The binder covers a surface of an MmcQ/YjbR family DNA-binding protein from a Clostridiales bacterium, where loops bearing prolines and aromatic rings meet a helix and strands with charged side chains.

Target sequence: MNPQEILDYCLTKPGAYLECPFGPEPICARVEGRIFAQVYPSRGWVTLKCEPVQGIIWREQYPQAVRHGYHCPLVQQPYNNTIHLDGMVENGLLLEMIRHSYNRALASLNRTARARVEKGDTAE

Starting nanobody: QVQLQESGGGLVQPGGSLRLSCAASGSVASIYRTGWYRQPPGKQREWVATIYGDDEINYADSVKGRFAISRDNAKNTVYLQMNDLKPEDTAVYYCNALDDDGDSWGQGTQVTVSS

Co-folded model of the target and the binder:
Amino acid sequence: MNPQEILDYCLTKPGAYLECPFGPEPICARVEGRIFAQVYPSRGWVTLKCEPVQGIIWREQYPQAVRHGYHCPLVQQPYNNTIHLDGMVENGLLLEMIRHSYNRALASLNRTARARVEKGDTAE
Amino acid sequence: QVQLQESGGGLVQPGGSLRLSCAASGSVASIYRTGWYRQPPGKQREWVATIYGDDEINYADSVKGRFAISRDNAKNTVYLQMNDLKPEDTAVYYCNALDDDGDSWGQGTQVTVSS
């Protein structure tokens, strides 16, 4: 998948929107303010959240394509991977990684914010 | 939770300098990046500069060579040194910090550049 295809998939997630809070890149996909993807189109990278054990497994399976999160401070490194979009991680797994990251961002929301997302932007 | 407080704004003549400060408190160790933004009168807020947790820095083209962002980790403070100020730099300057919980914004500090 290329960076635009990743952004397009991110936008299919309930409550997802894009923002560039720190310059022309990364392009950030967010849900209720939480970032779940950081896309670097000029570099062909995406940073995604992960459960720490699952993150280790993916880095061991793809040691060249899946690396520690770009610009992540040490306390955040167990929870983030940067995936190089070089074709080594096949598309189906990449979509799973994006879903995994989105679900972790969702789980970090308070109950009210999560309910808004689960109702599909029906906050009245 | 991260709280941010800007300071150091004021009135300055063209060609002058100011240093803005953004003091952070709360869960500061989890901050991924801190950025400066500005909102000129009657315009949308625009990005100025970012410093990342690994000390990489990016600038908007309009401020490169004139502005410098830096961090003092002992004080949990990010600075914006603004040199060779121009009337078009007149704005309210905000700092922003990003962590897993999203964005935290300061209240802003006014910078006015006029003769």
């Amino acid at each position: 998948m290329n960076p635009q295809e990743i952004l397009d998939y991110c936008l299919t997630k309930p409550g997802a929107y894009l923002e560039c809070p720190f310059g022309p890149e990364p392009i950030c996909a967010r849900v209720e303010g939480r970032i779940f993807a950081q896309v670097y189109p000029s570099r062909g990278w995406v940073t995604l959240k992960c459960e720490p054990v699952q993150g280790i497994i993916w880095r061991e399976q793809y040691p060249q394509a899946v690396r520690h999160g770009y610009h992540c401070p040490l306390v955040q490194q167990p929870y983030n991977n940067t995936i190089h979009l070089d074709g080594m991680v096949e598309n189906g797994l990449l979509l799973e990684m994006i879903r995994h990251s989105y679900n972790r961002a969702l789980a970090s929301l308070n109950r009210t914010a999560r309910a808004r997302v689960e109702k599909g932007d029906t906050a009245e | 939770q991260v709280q941010l407080q800007e300071s150091g704004g004021g009135l300055v003549q063209p060609g002058g300098s100011l240093r803005l400060s953004c003091a952070a408190s709360g869960s500061v160790a989890s901050i991924y990046r801190t950025g400066w933004y500005r909102q000129p009168p009657g315009k949308q807020r625009e990005w100025v500069a970012t410093i990342y947790g690994d000390d990489e820095i990016n600038y908007a083209d309009s401020v490169k060579g004139r502005f410098a962002i830096s961090r003092d980790n002992a004080k949990n403070t990010v600075y914006l040194q603004m040199n060779d100020l121009k009337p078009e730099d007149t704005a309210v300057y905000y700092c922003n910090a990003l962590d897993d919980d999203g964005d935290s914004w300061g209240q802003g500090t006014q910078v006015t550049v006029s003769s």

Numbering runs sequentially along each chain rather than following an antibody scheme. All structures and effects come from comparing computed models, not from measurements.

## Mutant 1: G35R

Problem: Binder G35, in CDR1, only grazes target F22. What does arginine do here?

Solution: Predicted binding is reduced. The arginine cannot be placed reliably, but there may be too little room for it.

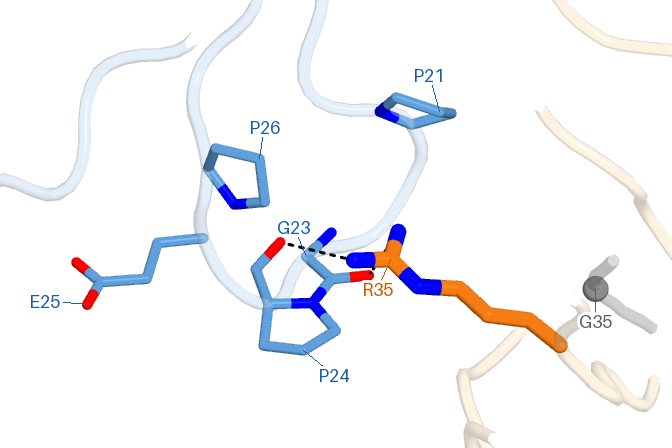
G35R beside target P21, P24 and P26, with the old residue gray, the new one orange and the target blue. These views use one predicted model apiece and draw its polar contacts as dashes; the text follows the consensus of the predictions, so the two can differ.

## Mutant 2: D101G

Problem: In CDR3, binder D101 lies against target R34, forming a salt bridge and a backbone hydrogen bond. What if it becomes glycine?

Solution: The mutation is predicted to be roughly neutral. Its contacts are uncertain, though the result suggests the salt bridge is dispensable.

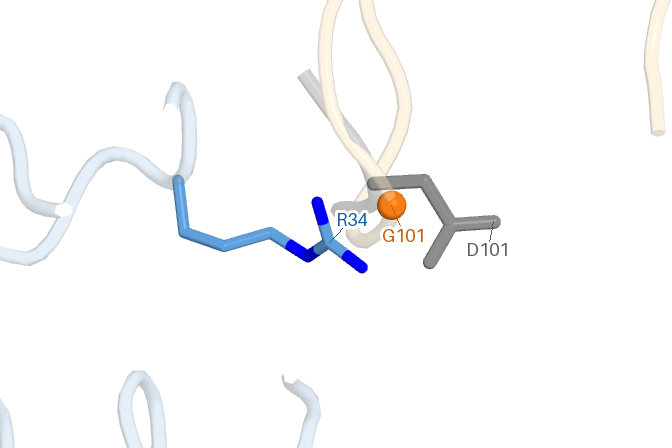
D101G with target R34.

## Mutant 3: T50M

Problem: Binder T50, in CDR2, rests on target F22. How does the longer methionine fare?

Solution: Predicted affinity is lower. No dependable structure emerges, but a compact side chain may fit better beside the ring.

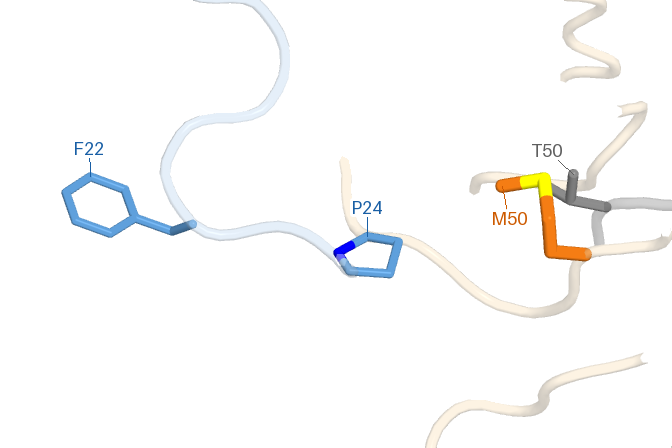
T50M near target F22 and P24.

## Mutant 4: D103W

Problem: Binder D103, in CDR3, forms a salt bridge with target R30 near the like-charged target E19. What follows from substituting tryptophan?

Solution: It is predicted to weaken binding. With the geometry unresolved, either lost charge or added bulk could be responsible.

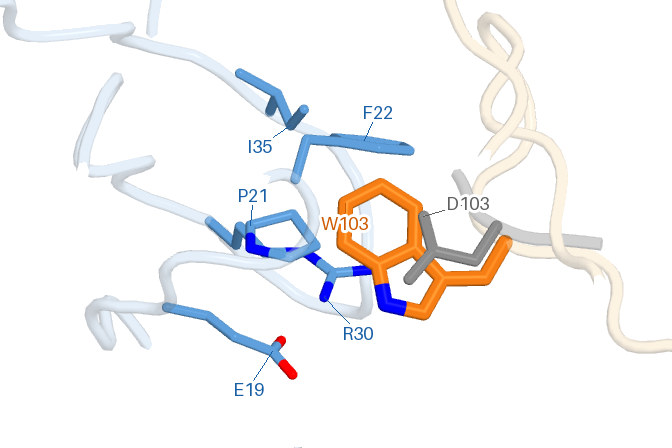
D103W among target E19, F22, R30 and I35.

## Mutant 5: D100E

Problem: Binder D100, in CDR3, pairs with the charge of target K49 and makes a backbone hydrogen bond to target R34. Does glutamate's extra length matter?

Solution: Predicted binding is essentially unchanged. The new contacts are unclear, but the retained charge may serve equally well.

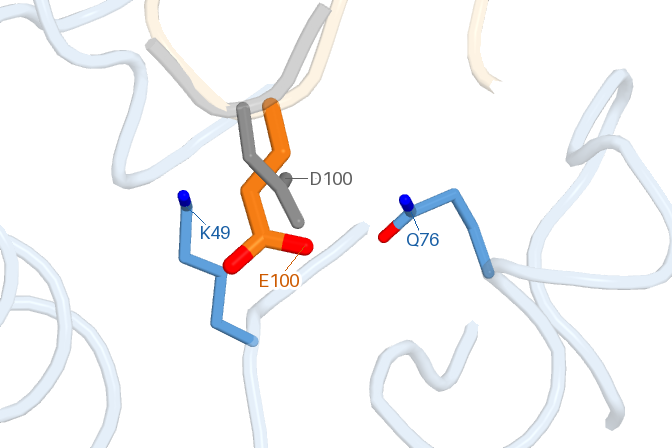
D100E with target K49 and Q76.

## Mutant 6: A29V

Problem: Binder A29, in CDR1, brushes target P73 and V75. What does a bulkier valine do?

Solution: Predicted affinity stays about level, so the starting design is still the running best. Valine's placement is uncertain, and the position may be too peripheral to matter much.

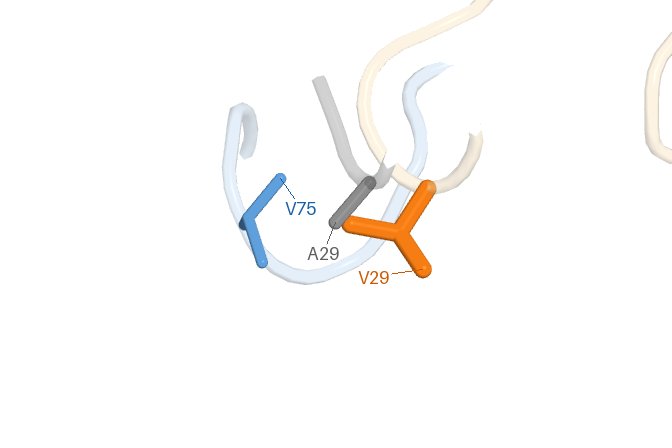
A29V beside target V75.

## Mutant 7: L98T

Problem: Binder L98, in CDR3, makes nonpolar contact with target F22 and I35. How does a smaller, more polar threonine compare?

Solution: Predicted binding is improved, and L98T enters the running best. Threonine keeps the contact with target F22 and gives up target I35. That loss alone does not explain the gain, though a shorter side chain may ease crowding.

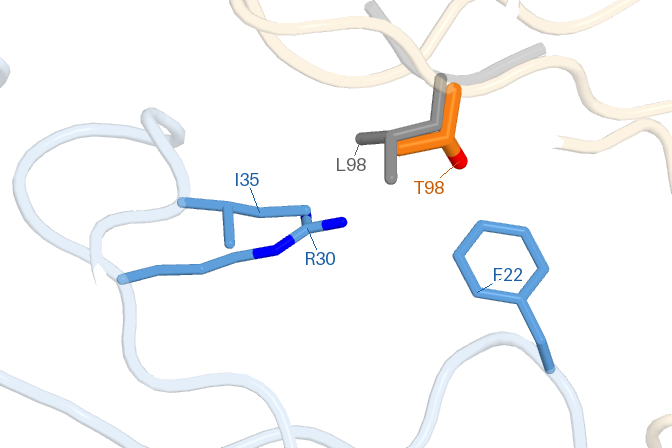
L98T with target F22, R30 and I35.

## Mutant 8: S30Q

Problem: Binder S30, in CDR1, skims target P73, V75 and Q76. What comes of glutamine's longer reach?

Solution: The effect is predicted to be about neutral, and serine stays. Glutamine leans on target V75 and hydrogen-bonds to target Q76, which binder D100 now touches too. Binder D103 is no longer close to target E19, but binder D101 loses its salt bridge to target R34, so the changes may cancel.

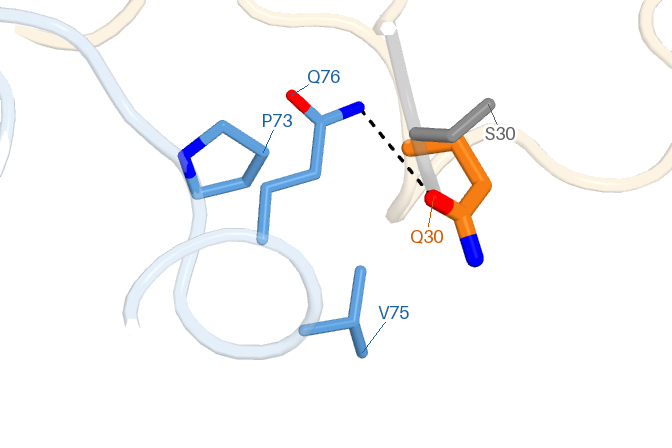
S30Q near target P73, V75 and Q76.

## Mutant 9: R33G

Problem: Binder R33, in CDR1, lies along target F22 and hydrogen-bonds to target Q38. What happens when glycine replaces it?

Solution: Predicted affinity is higher, and R33G is carried forward. Glycine hardly reaches target F22, but binder Y32 and Y52 now settle against that ring. Binder T98 gains packing against target P21 as binder Y37 loses it. Arginine may have kept its neighbours from closing around the target loop.

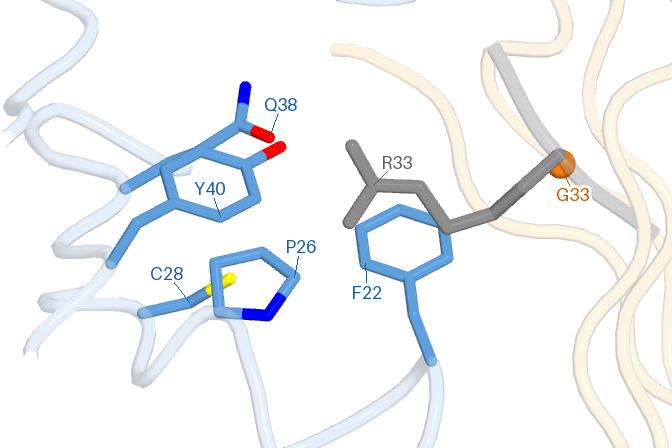
R33G among target F22, P26, Q38 and Y40.

## Mutant 10: Y52F

Problem: Binder Y52, in CDR2, contacts target F22 and H71. What is the effect of phenylalanine, which lacks the hydroxyl?

Solution: The mutation is predicted to strengthen binding and joins the running best. The ring keeps both partners. Binder N58 gains a hydrogen bond to the backbone of target E25, while binder T50 loses one to that of target F22. A wholly nonpolar ring perhaps sits more comfortably here.

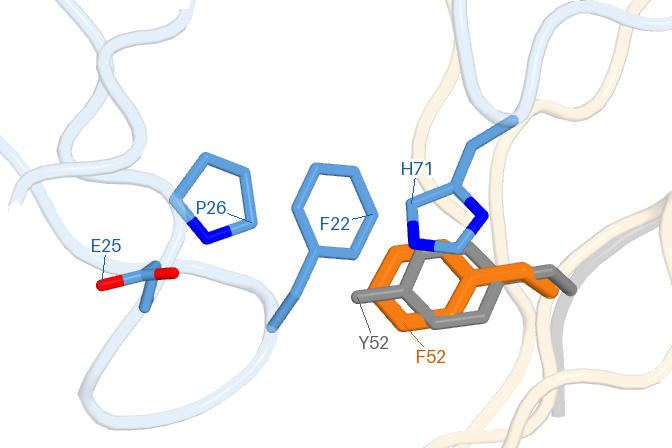
Y52F with target F22, E25, P26 and H71.

## Mutant 11: G33M/F52R

Problem: Binder G33 scarcely meets target F22, while binder F52 rests against target F22 and H71. What if they become methionine and arginine, respectively?

Solution: Predicted binding is sharply reduced, and the pair is dropped. There is no trustworthy model of the contacts. Refilling position 33, putting a charge beside the target's rings, or both could be the cause.

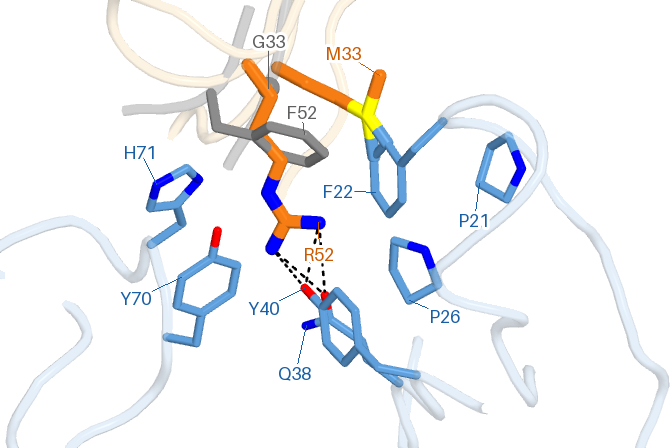
G33M/F52R among target F22, Q38, Y70 and H71.

## Mutant 12: Y32I

Problem: Binder Y32, in CDR1, touches target F22, C72, P73 and Q76 and hydrogen-bonds to target N80. How does isoleucine fare in its place?

Solution: It is predicted to be beneficial and is kept. Isoleucine retains only target F22, but binder D100 now lies against target K49 and forms a backbone-to-backbone hydrogen bond with target I35. The smaller residue may let CDR3 seat against the target strand.

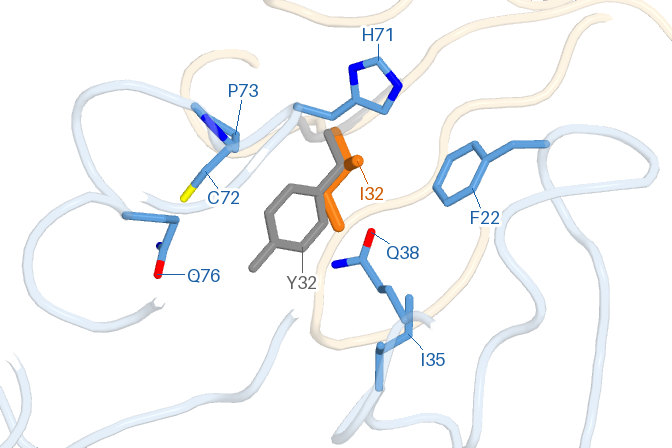
Y32I with target F22, I35, C72, P73 and Q76.

## Mutant 13: G53S/D100F

Problem: Binder G53, in CDR2, has no consistent target contact, while binder D100 has its salt bridge to target K49 and backbone bond to target I35. What do serine at 53 and phenylalanine at 100 do together?

Solution: Predicted binding is improved, and both enter the running best. Serine hydrogen-bonds to the backbone of target H71 and touches target P73. Phenylalanine gives up the salt bridge, keeps the backbone bond, and nestles among target I35, K49, C72, Q76 and N80. Either the added hydrogen bond or the broader packing could account for the gain, since neither mutation is tried alone.

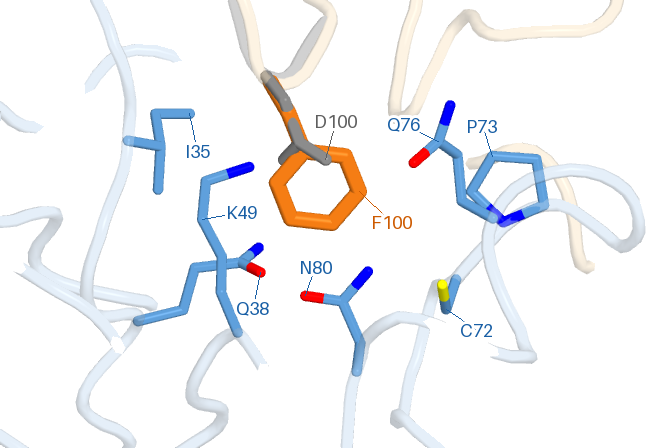
D100F among target I35, K49, C72, Q76 and N80.

## Mutant 14: N96E

Problem: Binder N96, in CDR3, makes glancing contact with target P21. Does glutamate's charge make a difference?

Solution: Predicted affinity is about the same, and asparagine remains. Glutamate touches that proline just as lightly, apparently finding no partner for its charge.

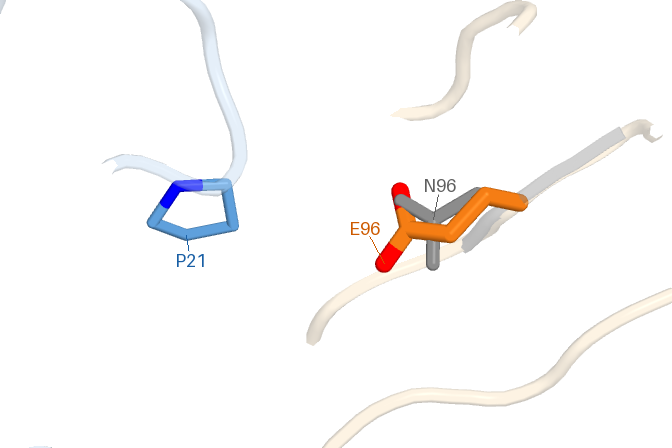
N96E beside target P21.

## Mutant 15: D103E

Problem: Binder D103 still pairs with target R30 close to target E19. What does a longer acid do?

Solution: Predicted binding is effectively unchanged, so aspartate stays. Glutamate keeps the salt bridge and avoids target E19, suggesting that this repulsion costs little.

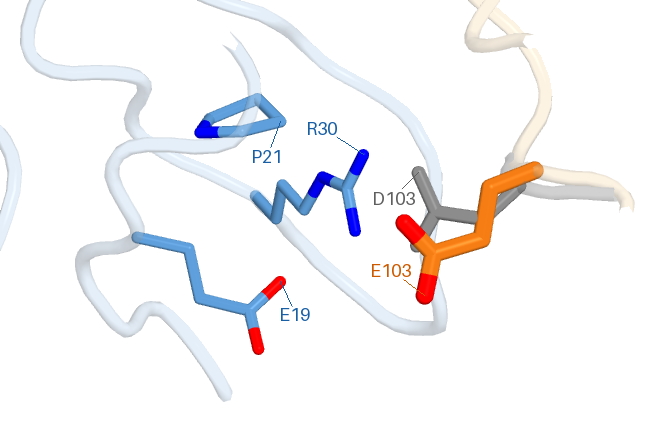
D103E with target E19, P21 and R30.

## Mutant 16: G33R/G102Y

Problem: Binder G33 grazes target F22, and binder G102, in CDR3, brushes target R30 and G33. What happens with arginine back at 33 and tyrosine at 102?

Solution: Predicted affinity is far lower, and neither is kept. Arginine regains target F22 and Q38, tyrosine lies on target R34, and binder E56 and D101 form salt bridges with target R43 and K49, respectively. However, binder I32 loses target F22 and binder T98 loses target P21. Disturbed packing around this loop may outweigh the additions, though neither mutation can be blamed alone.

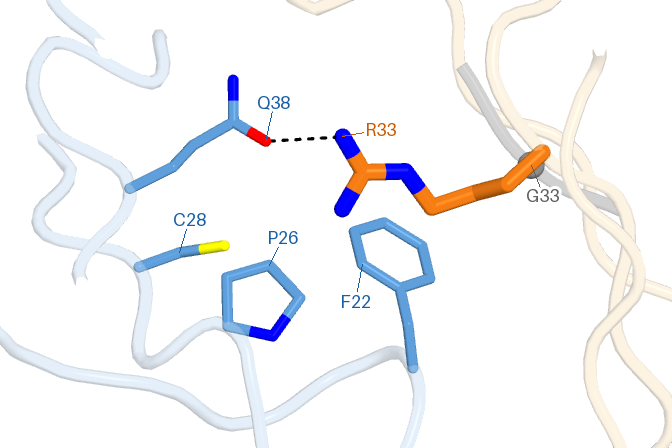
G33R near target F22, P26, C28 and Q38.

## The resulting design

The overall best carries Y32I/R33G/Y52F/G53S/L98T/D100F. Its interface is confidently modelled, and its predicted binding is greatly improved over the start.

Final sequence: QVQLQESGGGLVQPGGSLRLSCAASGSVASIIGTGWYRQPPGKQREWVATIFSDDEINYADSVKGRFAISRDNAKNTVYLQMNDLKPEDTAVYYCNATDFDGDSWGQGTQVTVSS

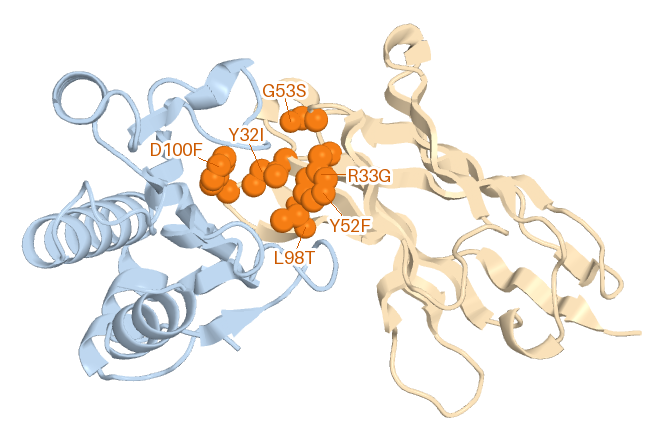
The whole final complex, with the target pale blue, the binder pale orange and side chains that differ from the start as orange spheres.

The predictions favor a binder that surrounds target F22 with uncharged side chains: I32, W47, T50, F52 and T98, with glycine at 33 apparently leaving them room. Binder Y37 and N58 hydrogen-bond to that loop's backbone, while the polar binder residues S53, D54 and E56 engage target Y70 and H71. Alongside S53, an aromatic ring at binder position 100 suits the patch around target I35 and K49, and either acid at 103 pairs with target R30.

The predictions disfavor arginine at binder position 35, methionine at 50, tryptophan at 103, and both double mutations that refill position 33. A close fit around target P21 and F22 appears to matter more than extra salt bridges.